# Reading a nanobody interface with an EF-Tu-like domain

The starting design was a 126-residue nanobody that sat against several strands and adjoining loops of its target, a translation elongation factor EF-Tu-like domain-containing protein. Every structure and binding outcome here was computed, and none was measured.

Target, possibly one domain of the full protein: MEEEIGVVMHYFTKIGVAVVKIERGSLKVGDKIHIRGHTTDFTQLVESMQVEHEPIQEATPGQSIGLKVVERVREGDKVYKIIE

Starting nanobody: EVQLQASGGGLVQAGGSLRLSCAASGRISEIEEMAWFRQAPGKEREFVTAIYWKVPISSYTDSVKGRFTISRDNAKNTVYLEMNSLKPEDTAVYYCATRNEVSFYGPFKPENADYWGQGTQVTVSS

Predicted complex (target, then binder):
Amino acid sequence: MEEEIGVVMHYFTKIGVAVVKIERGSLKVGDKIHIRGHTTDFTQLVESMQVEHEPIQEATPGQSIGLKVVERVREGDKVYKIIE
Amino acid sequence: EVQLQASGGGLVQAGGSLRLSCAASGRISEIEEMAWFRQAPGKEREFVTAIYWKVPISSYTDSVKGRFTISRDNAKNTVYLEMNSLKPEDTAVYYCATRNEVSFYGPFKPENADYWGQGTQVTVSS
């Protein structure tokens, strides 16, 4: 079961970091996510998130976060939280 | 090469407002983040606010939150700093700077800047 929680706004290629706007729900370090888009389809654990370059444990709607990702993402890709 | 032209400084009374501008030219497509720093007499240059170049996400040092607003005009390649409710402690030379690479953790520090604009003086009288 998956909940759409956000959208990719930008990707910092050199450090492998997505900027993700959280639109609903929440995202915590340790959660499992599925990132999907036109050219994008993978899952990963949330290992590291940041706001204003400082580590955070949980992200909530309205925040735009830096999220380390294991594969390239593109603007407009959707981020789903996997709920088990 | 990136050239940065900062302007808009001046003398204002406490409680007043100013708008600073930083116009970028040159190889601007490589910019990832632009920031304002300030340096008061006898102090080190300190972070004020930053905005990502390609997505309008901003950050602020605590002392200016709610009073300062950073924005970008994509058509003019110009970043603005709207400074409201100015206080004497905001008196400083304000510098804009850019970097081509962001770090995951840690603030945008002066040593991380790839390019600097000339400073513009802001003086807030009591």

Numbering runs sequentially along each chain, with no antibody scheme applied. In the binder's CDR3, Phe104 lay across target Val17, Ser48, Met49, Gln50, Gly66 and Lys68, while its neighbour Tyr105 rested on target Gln50, Glu54 and Pro55. Binder Glu32, Tyr52 and Val102 gathered around target Phe12, and CDR2 also reached target His10, Glu52 and Ser64. Each round of substitutions was made on the running best and compared with it.

## The target's His10 and Pro55 regions

Round 1 tried E32D, and predicted binding dropped sharply. Binder Glu32 had hydrogen-bonded to target His10 and leaned on target Phe12, but with aspartate the nanobody could not be placed reliably. Aspartate is a methylene shorter, so lost reach toward His10 may have mattered in this particular sequence. The starting design stayed.

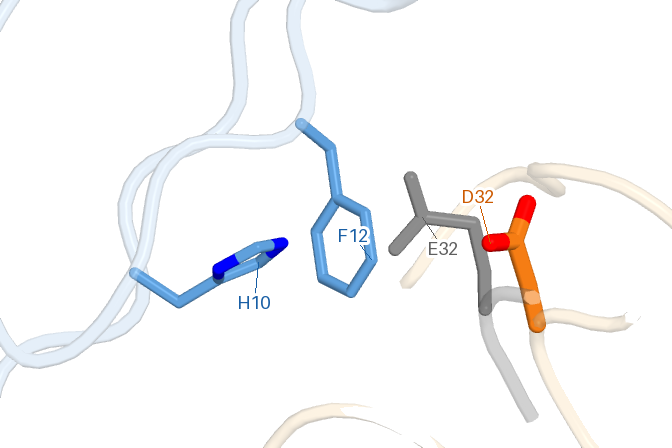
E32D beside target His10 and Phe12, with the old side chain in gray, the new one in orange and target residues in blue. Throughout, dashed lines are the polar contacts of just the one model drawn; the text follows the consensus of the predictions, so the two can differ.

For Y105V in round 2, the model expected binding to fall steeply. The tyrosine ring had covered target Gln50, Glu54 and Pro55, and the valine variant had no dependable binding geometry. A short, branched side chain probably could not span that surface, and the substitution was discarded.

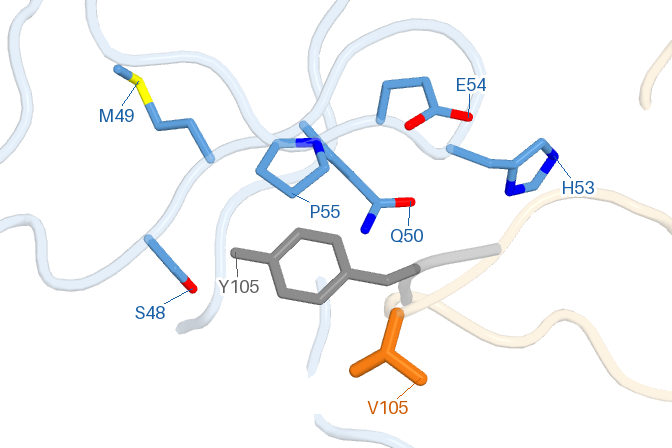
Y105V with target Gln50, Glu54, Pro55 and nearby residues.

Round 3 combined E30S+K54H+S58A, and the predicted effect on binding was positive. Binder position 30 made no steady contact before or after, His54 took over the lysine's place against target His10, and binder Ala58 now grazed target Glu52. That glutamate also gained a backbone hydrogen bond from binder Tyr60 and a salt bridge with binder Lys65, while binder Phe104 added a backbone hydrogen bond to target His53. Recruiting the framework may explain the gain, though no single substitution could be credited. The combination became the running best.

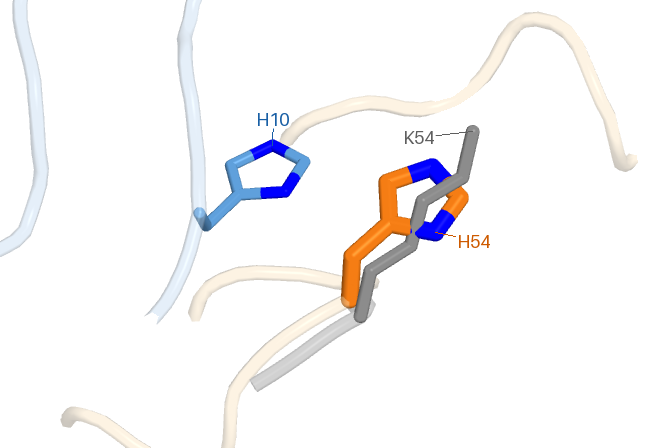
K54H next to target His10.

With V55F+Y105W in round 4, the binder was expected to bind far less avidly than the running best. Binder Val55 had touched target Met9 and His10, and binder Tyr105 had lain on the target's Pro55 patch. Enlarging both left no trustworthy pose. Crowding at either site was a plausible cause, and neither substitution was kept.

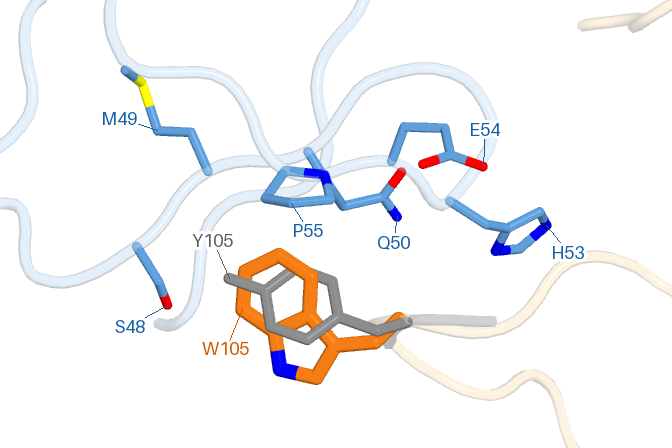
Y105W among target Gln50, His53, Glu54 and Pro55.

Round 5 tested Y105H, and there was reason to expect much weaker binding. The contacts with target Gln50, Glu54 and Pro55 gave way to an uncertain placement. Histidine is aromatic but smaller and more polar than tyrosine, which suggested that a ring alone was not enough. Tyrosine stayed.

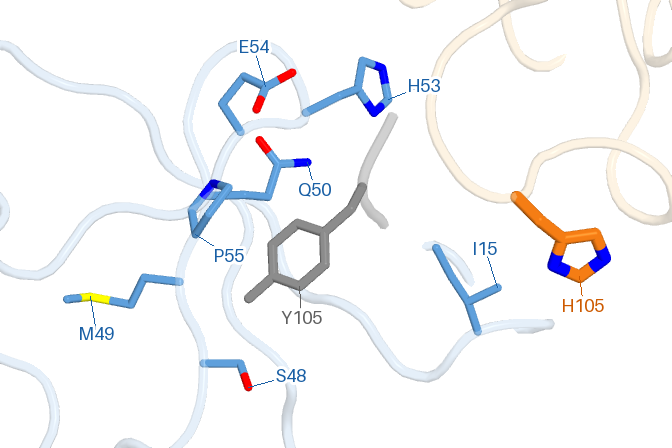
Y105H laid onto the earlier design's pose, near target Ile15, Gln50, Glu54 and Pro55.

## Around target Phe12, Lys14 and His53

The Y52F+V102A+Y105F form in round 6 was predicted to grip the target much less tightly. Binder Tyr52 had contacted target Phe12 and His53, binder Val102 had shared that phenylalanine, and binder Tyr105 had covered its usual patch. Removing both hydroxyls and trimming the valine left the complex without a convincing arrangement. The cost could not be divided among the substitutions, and all were dropped.

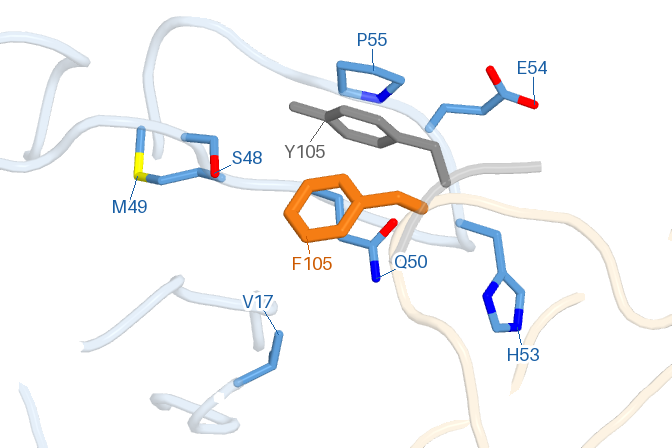
Y105F with target Val17, Gln50, Glu54 and Pro55.

Round 7 made E32D again, now on top of E30S+K54H+S58A, and predicted binding rose. Binder Asp32 gave up the hydrogen bond to target His10 but stayed against target Phe12. Meanwhile, binder Asn100 gained a backbone hydrogen bond to target Lys14, and binder Glu101 reached target Ile15. The contrast with round 1 showed how much the surrounding sequence mattered. Perhaps the added anchoring at target Glu52 had made the His10 bond dispensable. Asp32 was carried forward.

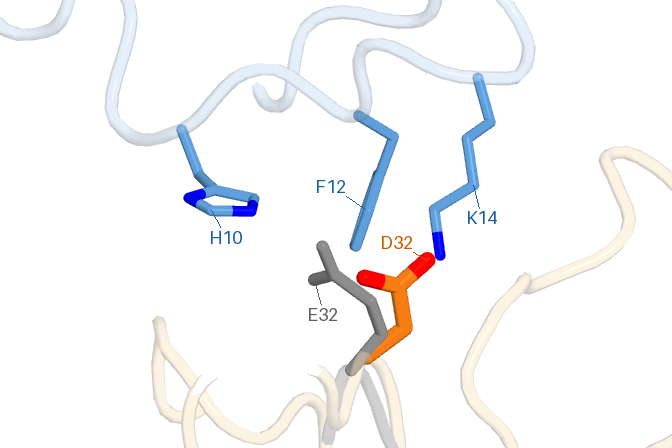
E32D with target His10, Phe12 and Lys14.

For S103E in round 8, the model expected a large fall in binding. Binder Ser103 had formed a backbone hydrogen bond with target His53, and the glutamate variant found no reliable seat. Even a backbone contact needs room for the attached side chain, so extra length or charge may have disturbed the loop's close approach. Serine was retained.

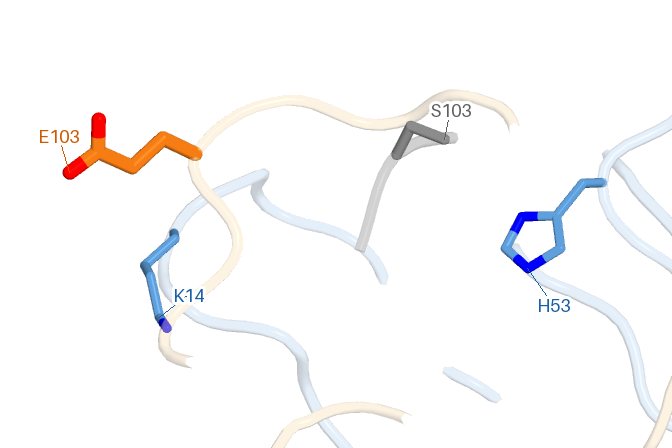
S103E laid onto the earlier design's pose, beside target Lys14 and His53.

In round 9, the computed effect of E101K+Y105R was strongly negative. Binder Glu101 had rested against target Lys14 and Ile15, and binder Tyr105 against the target's Pro55 patch, but afterwards no pose was credible. The new lysine may have repelled target Lys14, and flexible arginine may have been a poor replacement for a flat ring. The pair was rejected without either explanation being isolated.

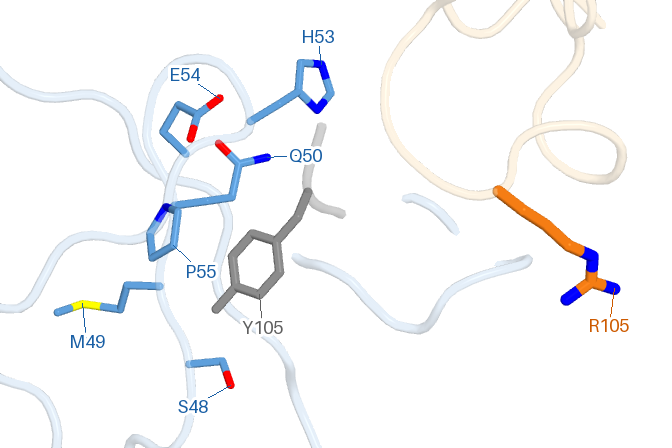
Y105R laid onto the earlier design's pose, with target Gln50, Glu54 and Pro55.

## CDR2 and CDR3 along the strands and the His53 loop

With I57V in round 10, the binder was expected to bind more avidly than the running best. Both side chains sat against target Ser64, so the contacts did not explain why losing a methyl group helped. Val57 joined the running best.

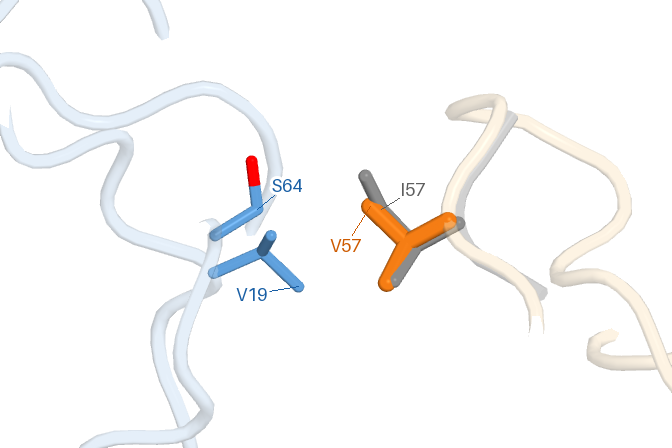
I57V near target Val19 and Ser64.

Round 11 brought V57I+N100T+Y105F, and there was reason to expect weaker binding. Each new residue kept its predecessor's target partners: Ser64 for the isoleucine, Lys14 for the threonine, and Gln50, Glu54 and Pro55 for the phenylalanine. Elsewhere, binder Arg99 replaced binder Glu33 in hydrogen bonding to target His53, binder Tyr52 lost its hydrogen bond to target Gln50, and binder Val55 left target Val19. Phenylalanine could therefore occupy the tyrosine's site, but its own effect was unclear, especially as the set also undid round 10. None of these substitutions went forward.

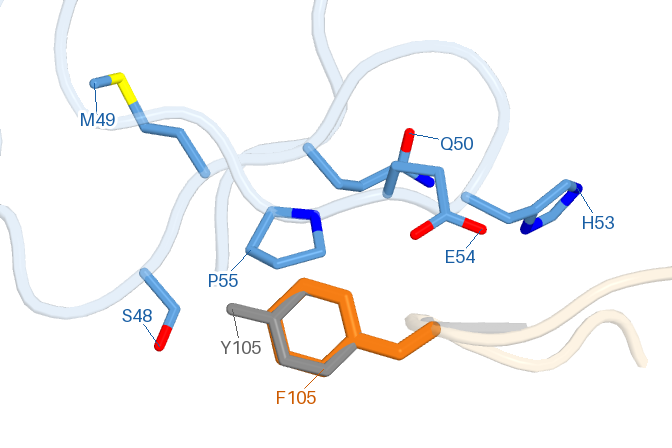
Y105F beside target Gln50, His53, Glu54 and Pro55.

The M34V+P107R form in round 12 was predicted to grip the target more tightly. Binder position 34 had no steady target contact either way, and binder Arg107 only brushed target His53, where proline had made no lasting contact. Binder Asn100 actually lost its backbone hydrogen bond to target Lys14. The contacts offered little explanation, although a change in core packing or loop flexibility was conceivable. Both substitutions were kept.

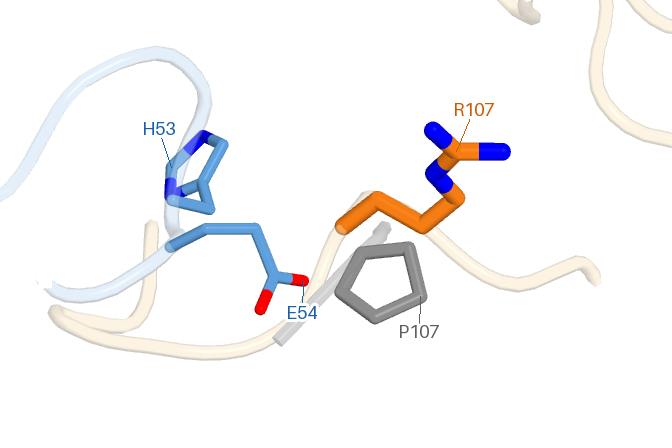
P107R near target His53 and Glu54.

Given V55L+A58N+N100V in round 13, predicted binding dropped. Binder Leu55 added target Met9 to the valine's partners, His10 and Val19, and binder Asn58 still only grazed target Glu52. Binder Val100 made a backbone hydrogen bond to target Lys14, and binder Arg99 and Val102 picked up target His53. However, binder Tyr52 lost both its contact with target Val19 and its hydrogen bond to target Gln50, and binder Tyr60 lost its backbone bond to target Glu52. Those losses seemingly outweighed the gains, and the running best stood.

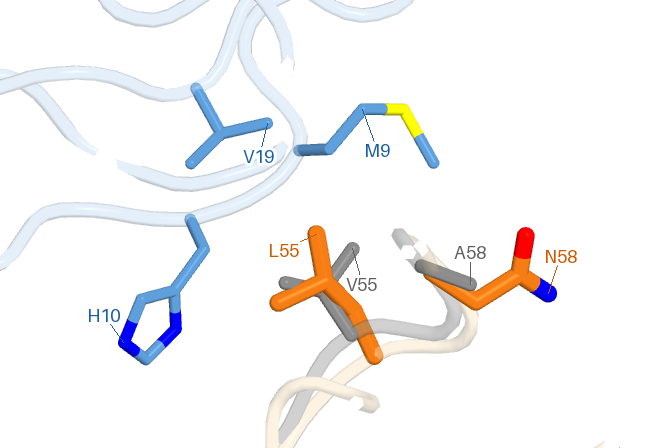
V55L+A58N with target Met9, His10 and Val19.

## Between target Phe12 and Gln50

For Y52F in round 14, the model expected binding to fall. Binder Tyr52 had touched target Phe12, Val19 and His53 while hydrogen bonding to target Gln50. Phenylalanine kept only the Phe12 and His53 contacts. Because the sole chemical difference was the hydroxyl, that group probably supplied the polar link and helped position the ring. Tyrosine stayed.

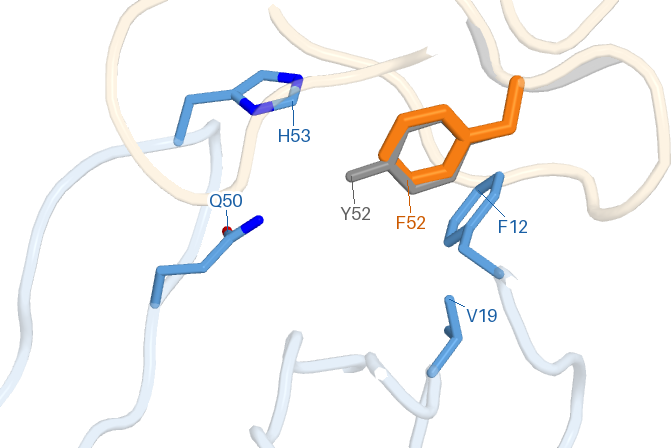
Y52F among target Phe12, Val19, Gln50 and His53.

In round 15, the predicted effect of V102Y+Y105S was heavily negative. Binder Val102 had fitted against target Phe12 and binder Tyr105 had covered the target's Pro55 patch, whereas the variant could not be positioned with confidence. Too much bulk at the first site, too little at the second, or both could have been responsible. The pair was set aside.

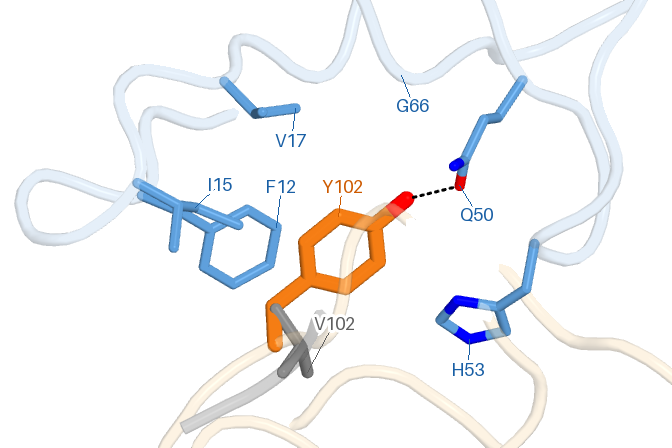
V102Y near target Phe12, Ile15, Val17 and His53.

With Y52L+V102R+R107Y in round 16, the binder was expected to bind far less avidly than the running best. Binder Tyr52 and Val102 had flanked target Phe12, with binder Arg107 lightly touching target His53, and no dependable complex emerged once they were replaced. Leucine lacked the ring and hydroxyl, and arginine put a charge beside a hydrophobic group. Either could have hurt, as could the new tyrosine, and the set was not kept.

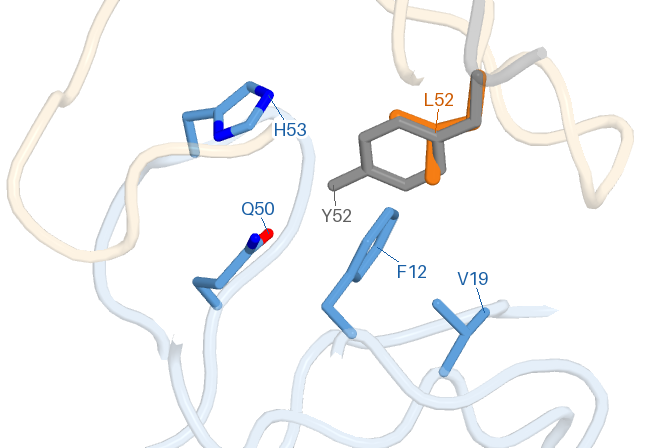
Y52L laid onto the earlier design's pose, with target Phe12, Val19, Gln50 and His53.

## The whole interface

The overall best design came from round 12 and carried E30S+E32D+M34V+K54H+I57V+S58A+P107R. Its interface was modelled with confidence, and its predicted binding was far better than that of the starting design.

Final nanobody: EVQLQASGGGLVQAGGSLRLSCAASGRISSIDEVAWFRQAPGKEREFVTAIYWHVPVASYTDSVKGRFTISRDNAKNTVYLEMNSLKPEDTAVYYCATRNEVSFYGRFKPENADYWGQGTQVTVSS

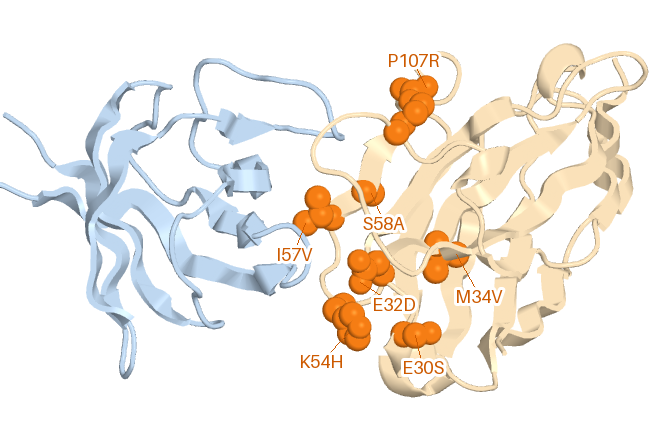
The whole final complex, with the target in pale blue, the binder in pale orange and the side chains that differ from the start as orange spheres.

The predictions favored a binder that keeps its central aromatics. Binder Tyr105 covered target Gln50, Glu54 and Pro55, and binder Tyr52 offered both a ring for target Phe12, Val19 and His53 and a hydroxyl for target Gln50. Binder Phe104 lay broadly across the strands, though it was never varied. Beside it, small binder residues Ser103 and Gly106 made backbone hydrogen bonds to target His53.

Around that centre, the favored design placed compact Val102 and Asp32 against target Phe12, the aspartate helping only after the round 3 substitutions. Binder His54 and Val55 met target His10, and valine was preferred over isoleucine at binder position 57. Charges were complementary, with binder Glu101 beside target Lys14 and framework Lys65 paired with target Glu52.

The predictions argued most directly against valine or histidine at binder position 105, glutamate at 103, and removing the hydroxyl at 52. Larger residues at binder position 55, lysine at 101 and replacements at 102 also fared poorly, but only in combinations, so those warnings are less certain.